User: The target is riboflavin kinase from Pseudomonadota: MMTDTTRIELEGHVCPGRGEAAGFTSLEWVIVEFRKALGFIPWPGTFNLRMRGASWDRARRRLRATAGIPIAPRAGFCAAKCFGVHIAGHLTGAVVFPAMPDYPDDKFEIVAPLPIRETLGLQDGDLVNLSLDLATSARRGGLPA

The starting design is a 67-residue minibinder: PPPEFELYLGYRPDFTPRQRELYEEARREFAEIEERYAGRGGLAADREMQAEKVRFVRRVIERLEAA

A model of the two together, with the target as the first chain:
């Protein structure tokens, strides 16, 4: 049985991205950095969720204080950190937090090896459950047996 | 140790025995996709392989849901 380390169970509502993520996640250096850090090539674009509520407010503070998987800064782009995430119980991705002072505090941007939205048949406004396990983020190379 | 397949589709402890069988079969078939691209390099080849992996995983999800 795993220890009592914190699990973060969250809900978010599917929302559109700004349209810039597909271009960004298609840049060769970005693909190389995400492949190195996460072990997968990101599918172009991000899966986006709007986050709100007291549960999110608490989680946001904890995630800000938690070390993640670093993504090195590159010319013209700031550093970022990522956390592994299970989406809708079984799909895998990583939520990305750029080190930008004006980054929205109510949004998740998730990179994944497959198109989450299309794969799950999701539409704007749909509710999605997410699972982050802060203890298992230190076990990046494995999933529970 | 977790293969790349688990980065696409996570194992779930609540799988039925039939779903577990399907998942393990899928894991083996997924690895064959990488073998077909052995010796091919570059971003274009990586994208072709990724697209094939995605089509495969979507079919696996359908099979798991039907089971």
């Amino acid at each position: 049985m795993m220890t009592d380390t914190t699990r973060i169970e969250l809900e978010g509502h599917v929302c559109p991205g700004r349209g810039e993520a597909a271009g960004f996640t298609s840049l060769e250096w970005v693909i190389v950095e995400f492949r190195k850090a996460l072990g997968f090539i990101p599918w172009p674009g991000t899966f986006n969720l709007r986050m709100r509520g007291a549960s999110w407010d608490r989680a946001r503070r904890r995630l800000r204080a938690t070390a993640g998987i670093p993504i090195a800064p590159r010319a013209g782009f700031c550093a970022a950190k990522c956390f592994g995430v299970h989406i809708a119980g079984h799909l895998t991705g990583a939520v990305v937090f750029p080190a930008m002072p004006d980054y929205p505090d109510d949004k998740f941007e998730i990179v994944a090896p497959l198109p989450i939205r299309e794969t799950l048949g999701l539409q704007d406004g749909d509710l999605v459950n997410l699972s982050l396990d802060l203890a298992t983020s230190a076990r990046r190379g494995g999933l529970p047996a | 140790p977790p293969p790349e397949f688990e980065l696409y589709l996570g194992y779930r402890p609540d799988f039925t025995p039939r779903q577990r069988e399907l998942y393990e079969e899928a894991r083996r078939e997924f690895a064959e996709i990488e073998e077909r691209y052995a010796g091919r390099g570059g971003l274009a080849a990586d994208r072709e392989m990724q697209a094939e992996k995605v089509r495969f995983v979507r079919r696996v999800i359908e099979r798991l849901e039907a089971a």

How does it sit on the target?

Advisor: It uses two segments. The binder's N-terminal loop runs along a target strand, making backbone hydrogen bonds to His90 and Thr92. Its second helix lies across the target loops containing Ile41 to Pro44 and Pro113 to Pro115. All structures and binding effects discussed here are computed predictions, not laboratory measurements.

User: What happens with Leu7Ala/Gln50Val?

Advisor: This candidate is a large predicted loss against the parent, meaning the best design so far, here the starting one. Binder Gln50 hydrogen-bonds to the backbone of target Ile41 and Pro113 and rests against Trp43. Valine touches Ile41 and Trp43 but has no polar group to offer. In the binder's loop, position 7 trades target Gly39 for Phe40. Neither change can be blamed alone, and neither is kept.

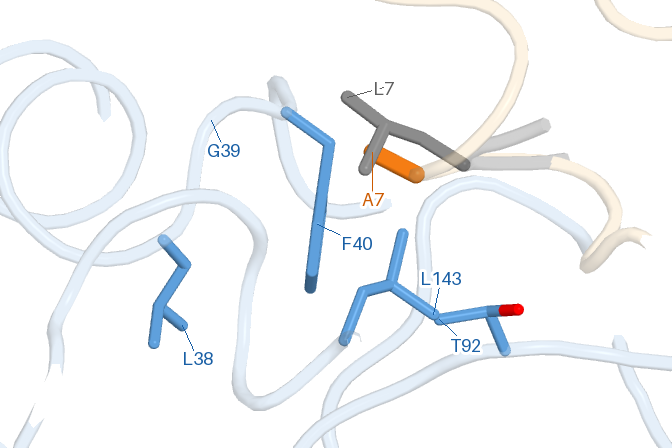
Leu7Ala near target Gly39 and Phe40, with the old side chain gray, the new one orange and target residues blue. In every panel, a dashed line is a polar contact in that particular model; the description keeps to bonds found in a majority of the models.

User: And Gln50Leu by itself?

Advisor: The modelled interface deteriorates sharply, and the binder has no reliable placement. Leucine is close to glutamine in size but entirely nonpolar, so a reasonable inference is that it suits the target's exposed backbone at Ile41 and Pro113 poorly.

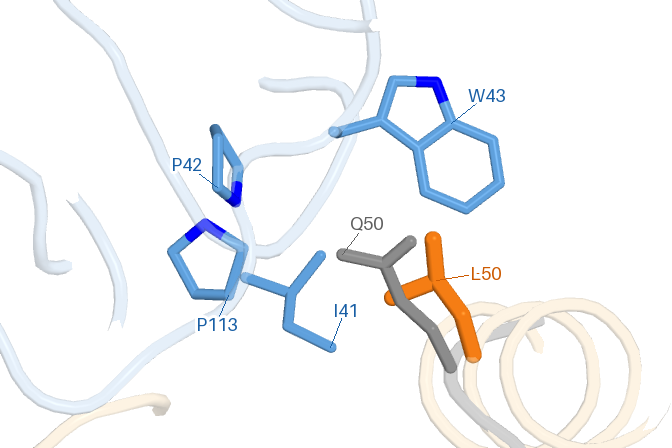
Gln50Leu laid onto the parent's pose, beside target Ile41, Trp43 and Pro113.

User: What about Pro2Asp/Arg47His?

Advisor: That is a predicted loss. Binder Pro2 lies against target Gly141 and Gly142, whereas aspartate finds no lasting partner. On the second helix, Arg47 hydrogen-bonds to the backbone of target Pro42 and contacts Pro44; the shorter histidine only grazes Ile31. Either change could contribute, and the parent stays.

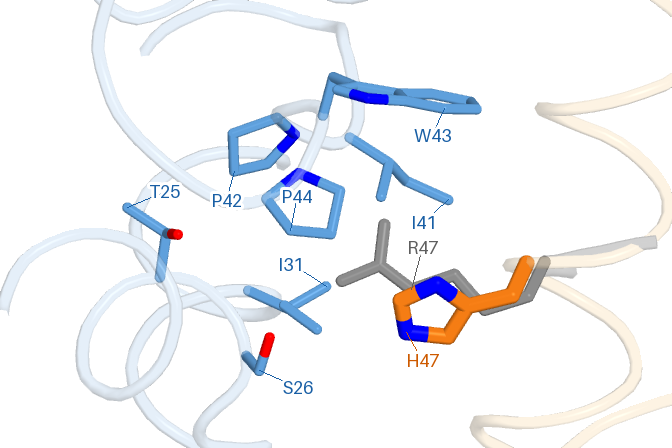
Arg47His with target Ile31, Pro42 and Pro44.

User: How does Leu9Glu fare?

Advisor: It brings a large predicted loss, with no dependable bound arrangement. In the parent, loop residue Leu9 sits against target His90. Glutamate probably removes useful nonpolar contact with that strand and adds a charge that is costly to shield from water.

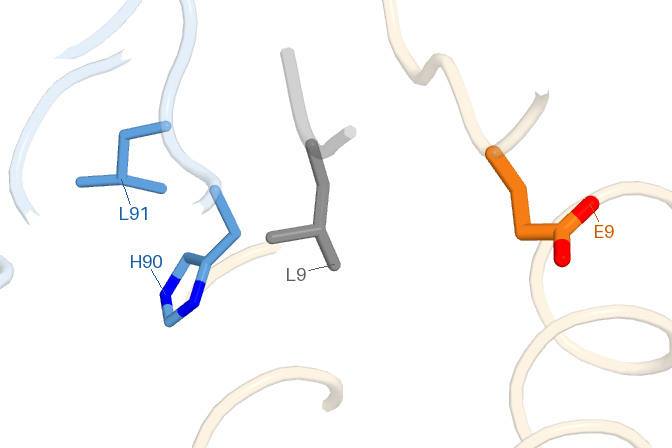
Leu9Glu laid onto the parent's pose, beside target His90 and Leu91.

User: What does Arg12His/Arg47Leu do?

Advisor: The modelled interface deteriorates greatly, and the binder's position becomes uncertain. The parent's Arg12 leans on target His90, while its Arg47 reaches target Pro42 and Pro44. This candidate removes a long, positive side chain from both binding segments at once, so their effects cannot be separated.

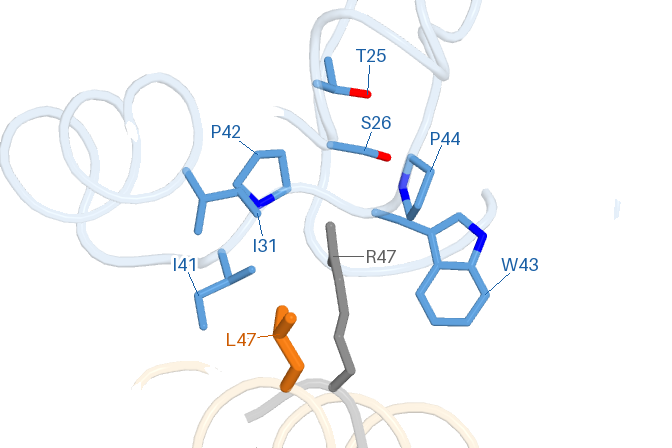
Arg47Leu with target Ile31, Pro42, Trp43 and Pro44.

User: And Leu7Val/Gln50Glu?

Advisor: The predicted loss is large, and no trustworthy pose emerges. Valine shortens the binder side chain that meets target Gly39. Glutamate keeps glutamine's shape but replaces its hydrogen-donating amide with a negative carboxylate, plausibly a poor partner for the target's backbone oxygens at Ile41 and Pro113. The pair does not isolate that effect.

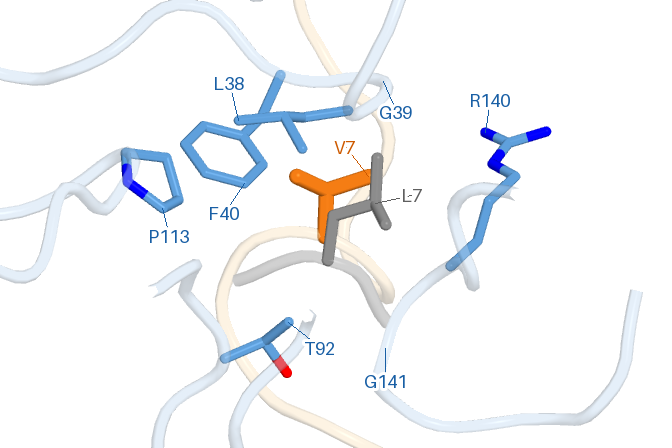
Leu7Val with target Leu38, Gly39 and Phe40.

User: What comes of Asp46Met?

Advisor: The prediction is essentially unchanged. Binder Asp46, on the second helix, gives up a salt bridge with target Arg35, while methionine keeps contact with Ile41 and adds Ile31. Binder Glu34 now pairs with that arginine, which may compensate, although binder Lys53 also brings a like charge near it. The change is not carried forward.

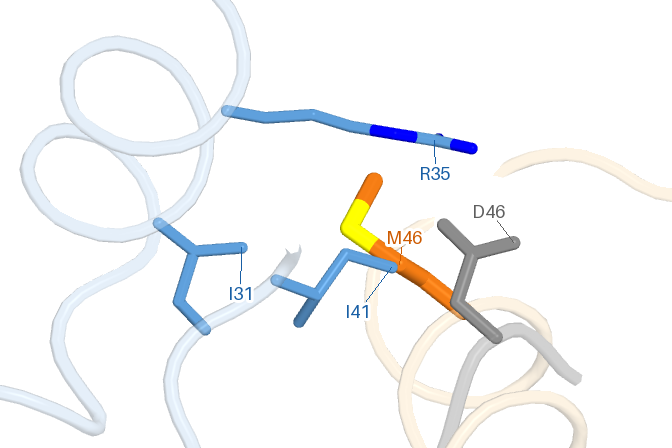
Asp46Met with target Ile31, Arg35 and Ile41.

User: What about Pro2Leu?

Advisor: It comes out level with the parent and is not kept. Leucine loses proline's contacts with target Gly141 and Gly142, suggesting that this tip of the binder contributes little.

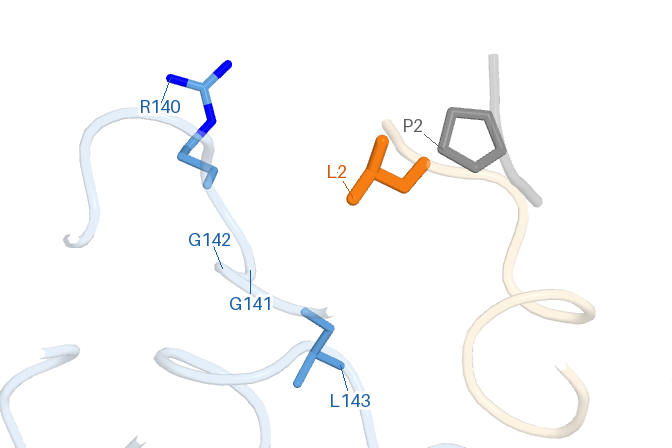
Pro2Leu with target Gly141, Gly142 and Leu143.

User: And Arg47Met?

Advisor: The modelled interface deteriorates. Methionine settles against target Ile31, abandoning arginine's contacts with Pro42 and Pro44. This single change suggests that a flexible, greasy side chain is not enough here, and that arginine's reach and polar tip suit this target loop better.

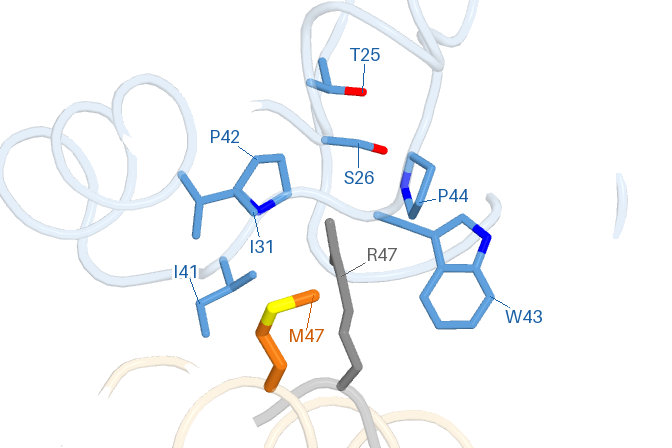
Arg47Met with target Ile31, Pro42 and Pro44.

User: What happens with Gly10His?

Advisor: It gives a predicted gain and becomes the parent. Binder Gly10 offers only a backbone hydrogen bond to target His90. Histidine keeps that bond, lays its ring against target His86 and His90, and hydrogen-bonds to His86.

The binder also shifts. Its Tyr8 gains a backbone-to-backbone hydrogen bond with target Thr92, and its Val54 meets target Glu118 and Thr119. Binder Arg12 and Leu43 loosen their contacts, and Asp46 loses its salt bridge. The closer fit along the target strand probably outweighs those losses.

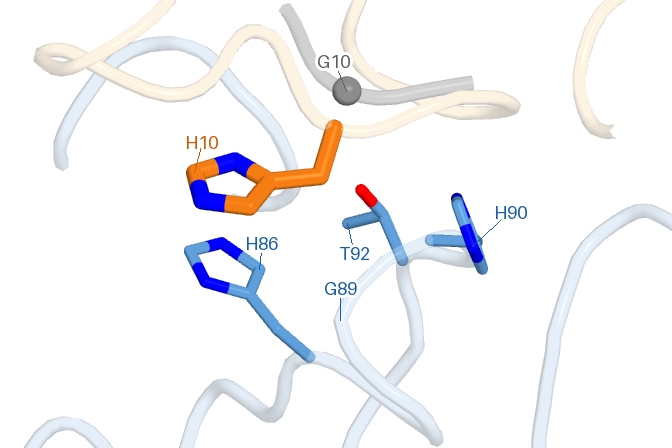
Gly10His with target His86, Gly89, His90 and Thr92.

User: How does Lys53Gln/Val54Gly do on that parent?

Advisor: The modelled interface improves, and both changes are carried forward. On the second helix, position 53 only brushes target Leu114 before and after. Val54 presses against target Pro115, Glu118 and Thr119, whereas glycine scarcely meets that patch. Elsewhere, binder Leu43 regains target Ile31, and binder Arg47 engages target Trp43 and the Pro42 backbone.

Glycine usually destabilizes a helix, but less bulk may let this one settle better. Removing lysine's charge could also matter, so the credit belongs to the pair.

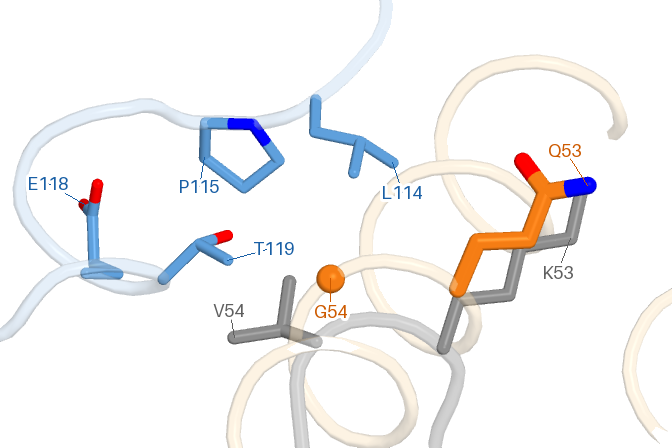
Lys53Gln/Val54Gly with target Leu114, Pro115, Glu118 and Thr119.

User: What about Gln50Glu alone?

Advisor: A large predicted loss follows. Glutamate still touches target Trp43, but the hydrogen bonds to Ile41 and Pro113 vanish, as does binder Arg47's bond to target Pro42. Since the shape hardly changes, the likely cause is a negative group facing backbone oxygens with no hydrogen to donate.

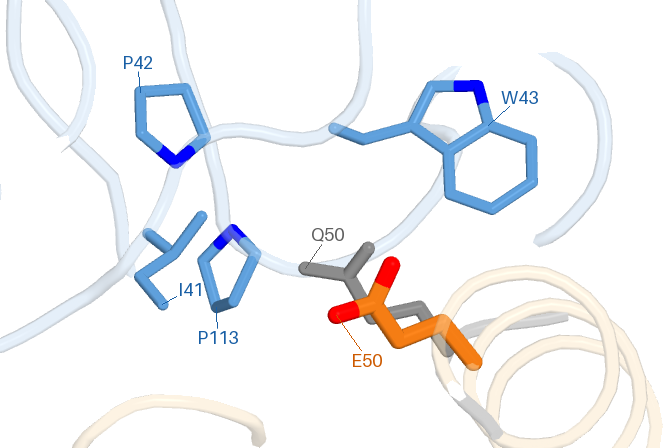
Gln50Glu with target Ile41, Pro42, Trp43 and Pro113.

User: And Arg12Leu/Arg58His?

Advisor: The modelled interface deteriorates severely, leaving no credible placement. Binder Arg12 only skims target Gly89 and His90 in this parent, while Arg58 hydrogen-bonds to the backbone of target Glu118 and rests on Thr119. Histidine may be too short to do the same, but a cost from the loop change cannot be excluded.

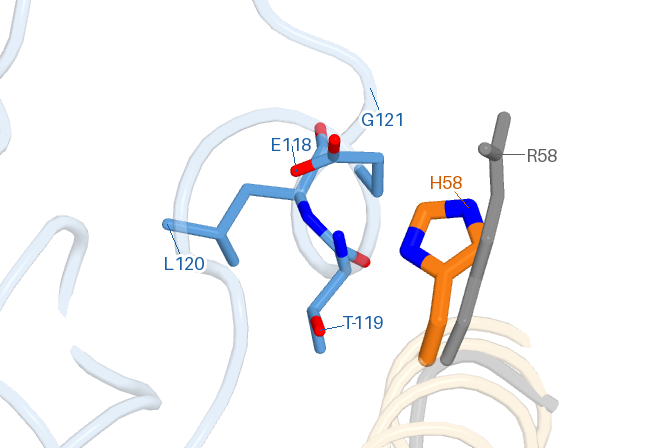
Arg58His laid onto the parent's pose, beside target Glu118 and Thr119.

User: What does Tyr11Arg do?

Advisor: It makes no appreciable predicted difference, and the parent stays. Neither side chain at this binder loop position holds a steady contact with the target, which probably explains why such different chemistry is tolerated.

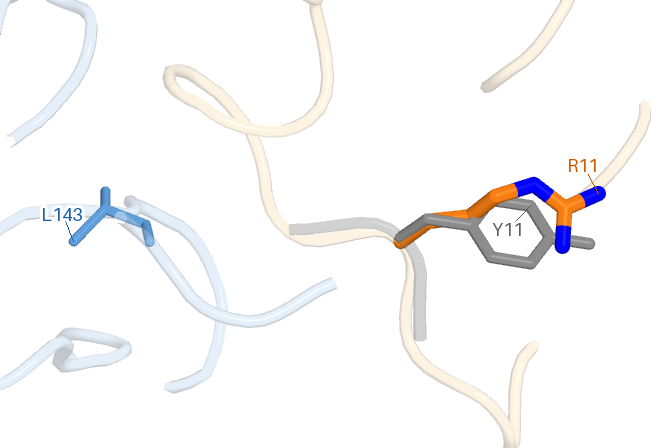
Tyr11Arg with target Leu143.

User: How about Glu6Asp/Gly54Asn?

Advisor: This candidate shows a large predicted loss. Binder position 6 keeps its backbone hydrogen bond to target Thr92, and Asn54 adds contact with target Pro115 and a hydrogen bond to Thr119. However, binder Arg47 and Ala51 come away from target Trp43, and binder His10 no longer nestles against target His90. Added bulk at 54 may buy local contacts at the expense of the wider fit, though Glu6Asp could share the blame.

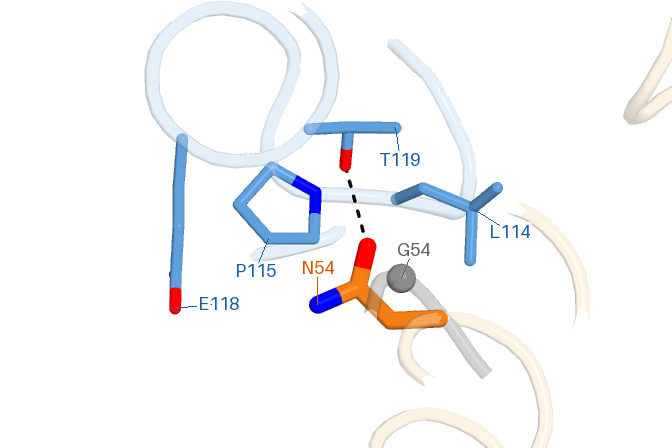
Gly54Asn with target Leu114, Pro115, Glu118 and Thr119.

User: What happens with Gln50Arg?

Advisor: The modelled interface holds about steady, and glutamine is retained. Arginine loses the hydrogen bonds to target Ile41 and Pro113 but lies along Trp43 and Leu114. Those particular bonds are therefore not indispensable. Arginine's long stem may compensate through packing, while its positive tip remains compatible with nearby backbone oxygens.

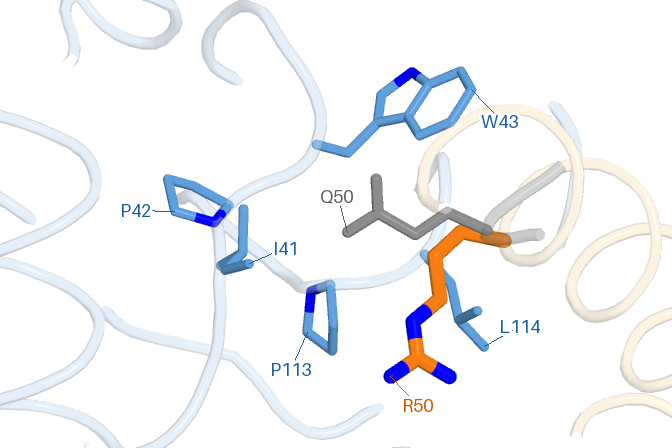
Gln50Arg with target Ile41, Trp43, Pro113 and Leu114.

User: And Gln50Phe?

Advisor: Here the predicted loss is large. Phenylalanine contacts target Trp43 but cannot make glutamine's hydrogen bonds. Binder Leu7 also leaves target Gly39, and binder Arg47 loses its bond to target Pro42. A rigid, nonpolar ring seems ill suited to this partly polar site.

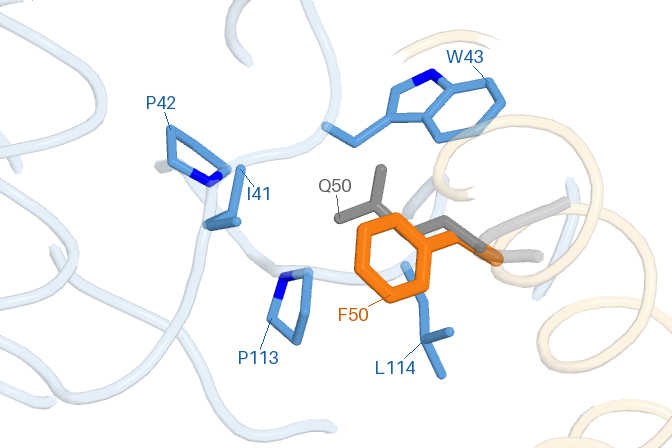
Gln50Phe with target Ile41, Trp43, Pro113 and Leu114.

User: What about Leu7Val by itself?

Advisor: It is neutral in the prediction and is not adopted. The binder's loop contact simply moves from target Gly39 to Phe40. This points to glutamate as the problem in Leu7Val/Gln50Glu, although that candidate has a different parent.

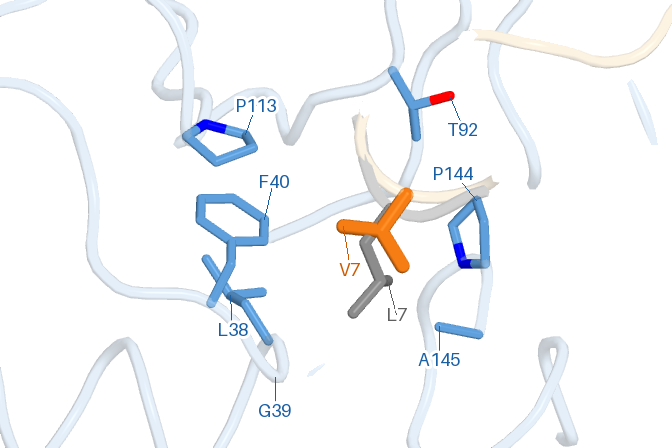
Leu7Val with target Gly39, Phe40 and Thr92.

User: How does Leu43Met fare?

Advisor: There is no clear predicted gain or loss, so leucine stays. Methionine keeps the second helix's contact with target Ile31 and also reaches Ser26, while binder Arg47 loses its hydrogen bond to target Pro42. The two effects may offset each other.

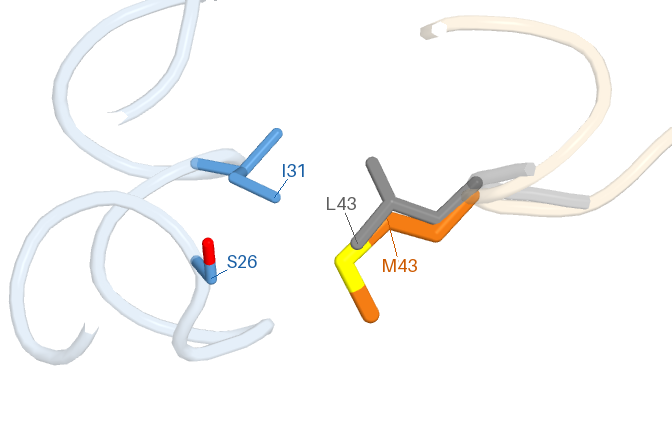
Leu43Met with target Ser26 and Ile31.

User: Which design is best overall?

Advisor: The one carrying Gly10His/Lys53Gln/Val54Gly, a large predicted gain over the start with a confidently modelled interface. Its sequence is: PPPEFELYLHYRPDFTPRQRELYEEARREFAEIEERYAGRGGLAADREMQAEQGRFVRRVIERLEAA

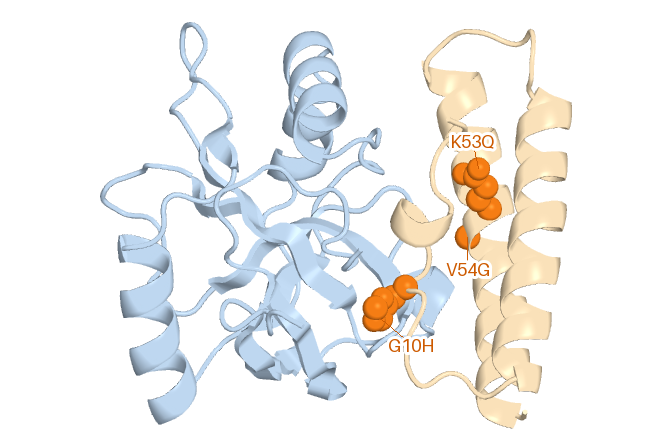
The whole complex, with the target pale blue, the binder pale orange and Gly10His/Lys53Gln/Val54Gly as orange spheres.

User: What does this target want from a binder?

Advisor: The predictions favor a loop that pairs its backbone with the target strand at His90 and Thr92. Within that binder loop, they favor histidine at 10 to engage target His86 and His90, and nonpolar leucine over glutamate at 9. Binder Tyr8 also covers target Pro113 and Leu114, though no candidate tests it.

On the second helix, they favor a polar side chain able to donate hydrogen bonds at 50, beside target Trp43. Glutamine and arginine do about equally well, while leucine, phenylalanine and glutamate are best avoided. Arginine is preferred at 47, against target Pro42 to Pro44. Glutamine at 53 with glycine at 54 is favored, as is keeping the arginines at 12 and 58, but that evidence comes only from paired changes.

Binder positions 2, 7, 11, 43 and 46 each tolerate the single change tried. New local contacts do not guarantee a predicted gain, so avoid adding them at the expense of the fit around target Trp43 and His90.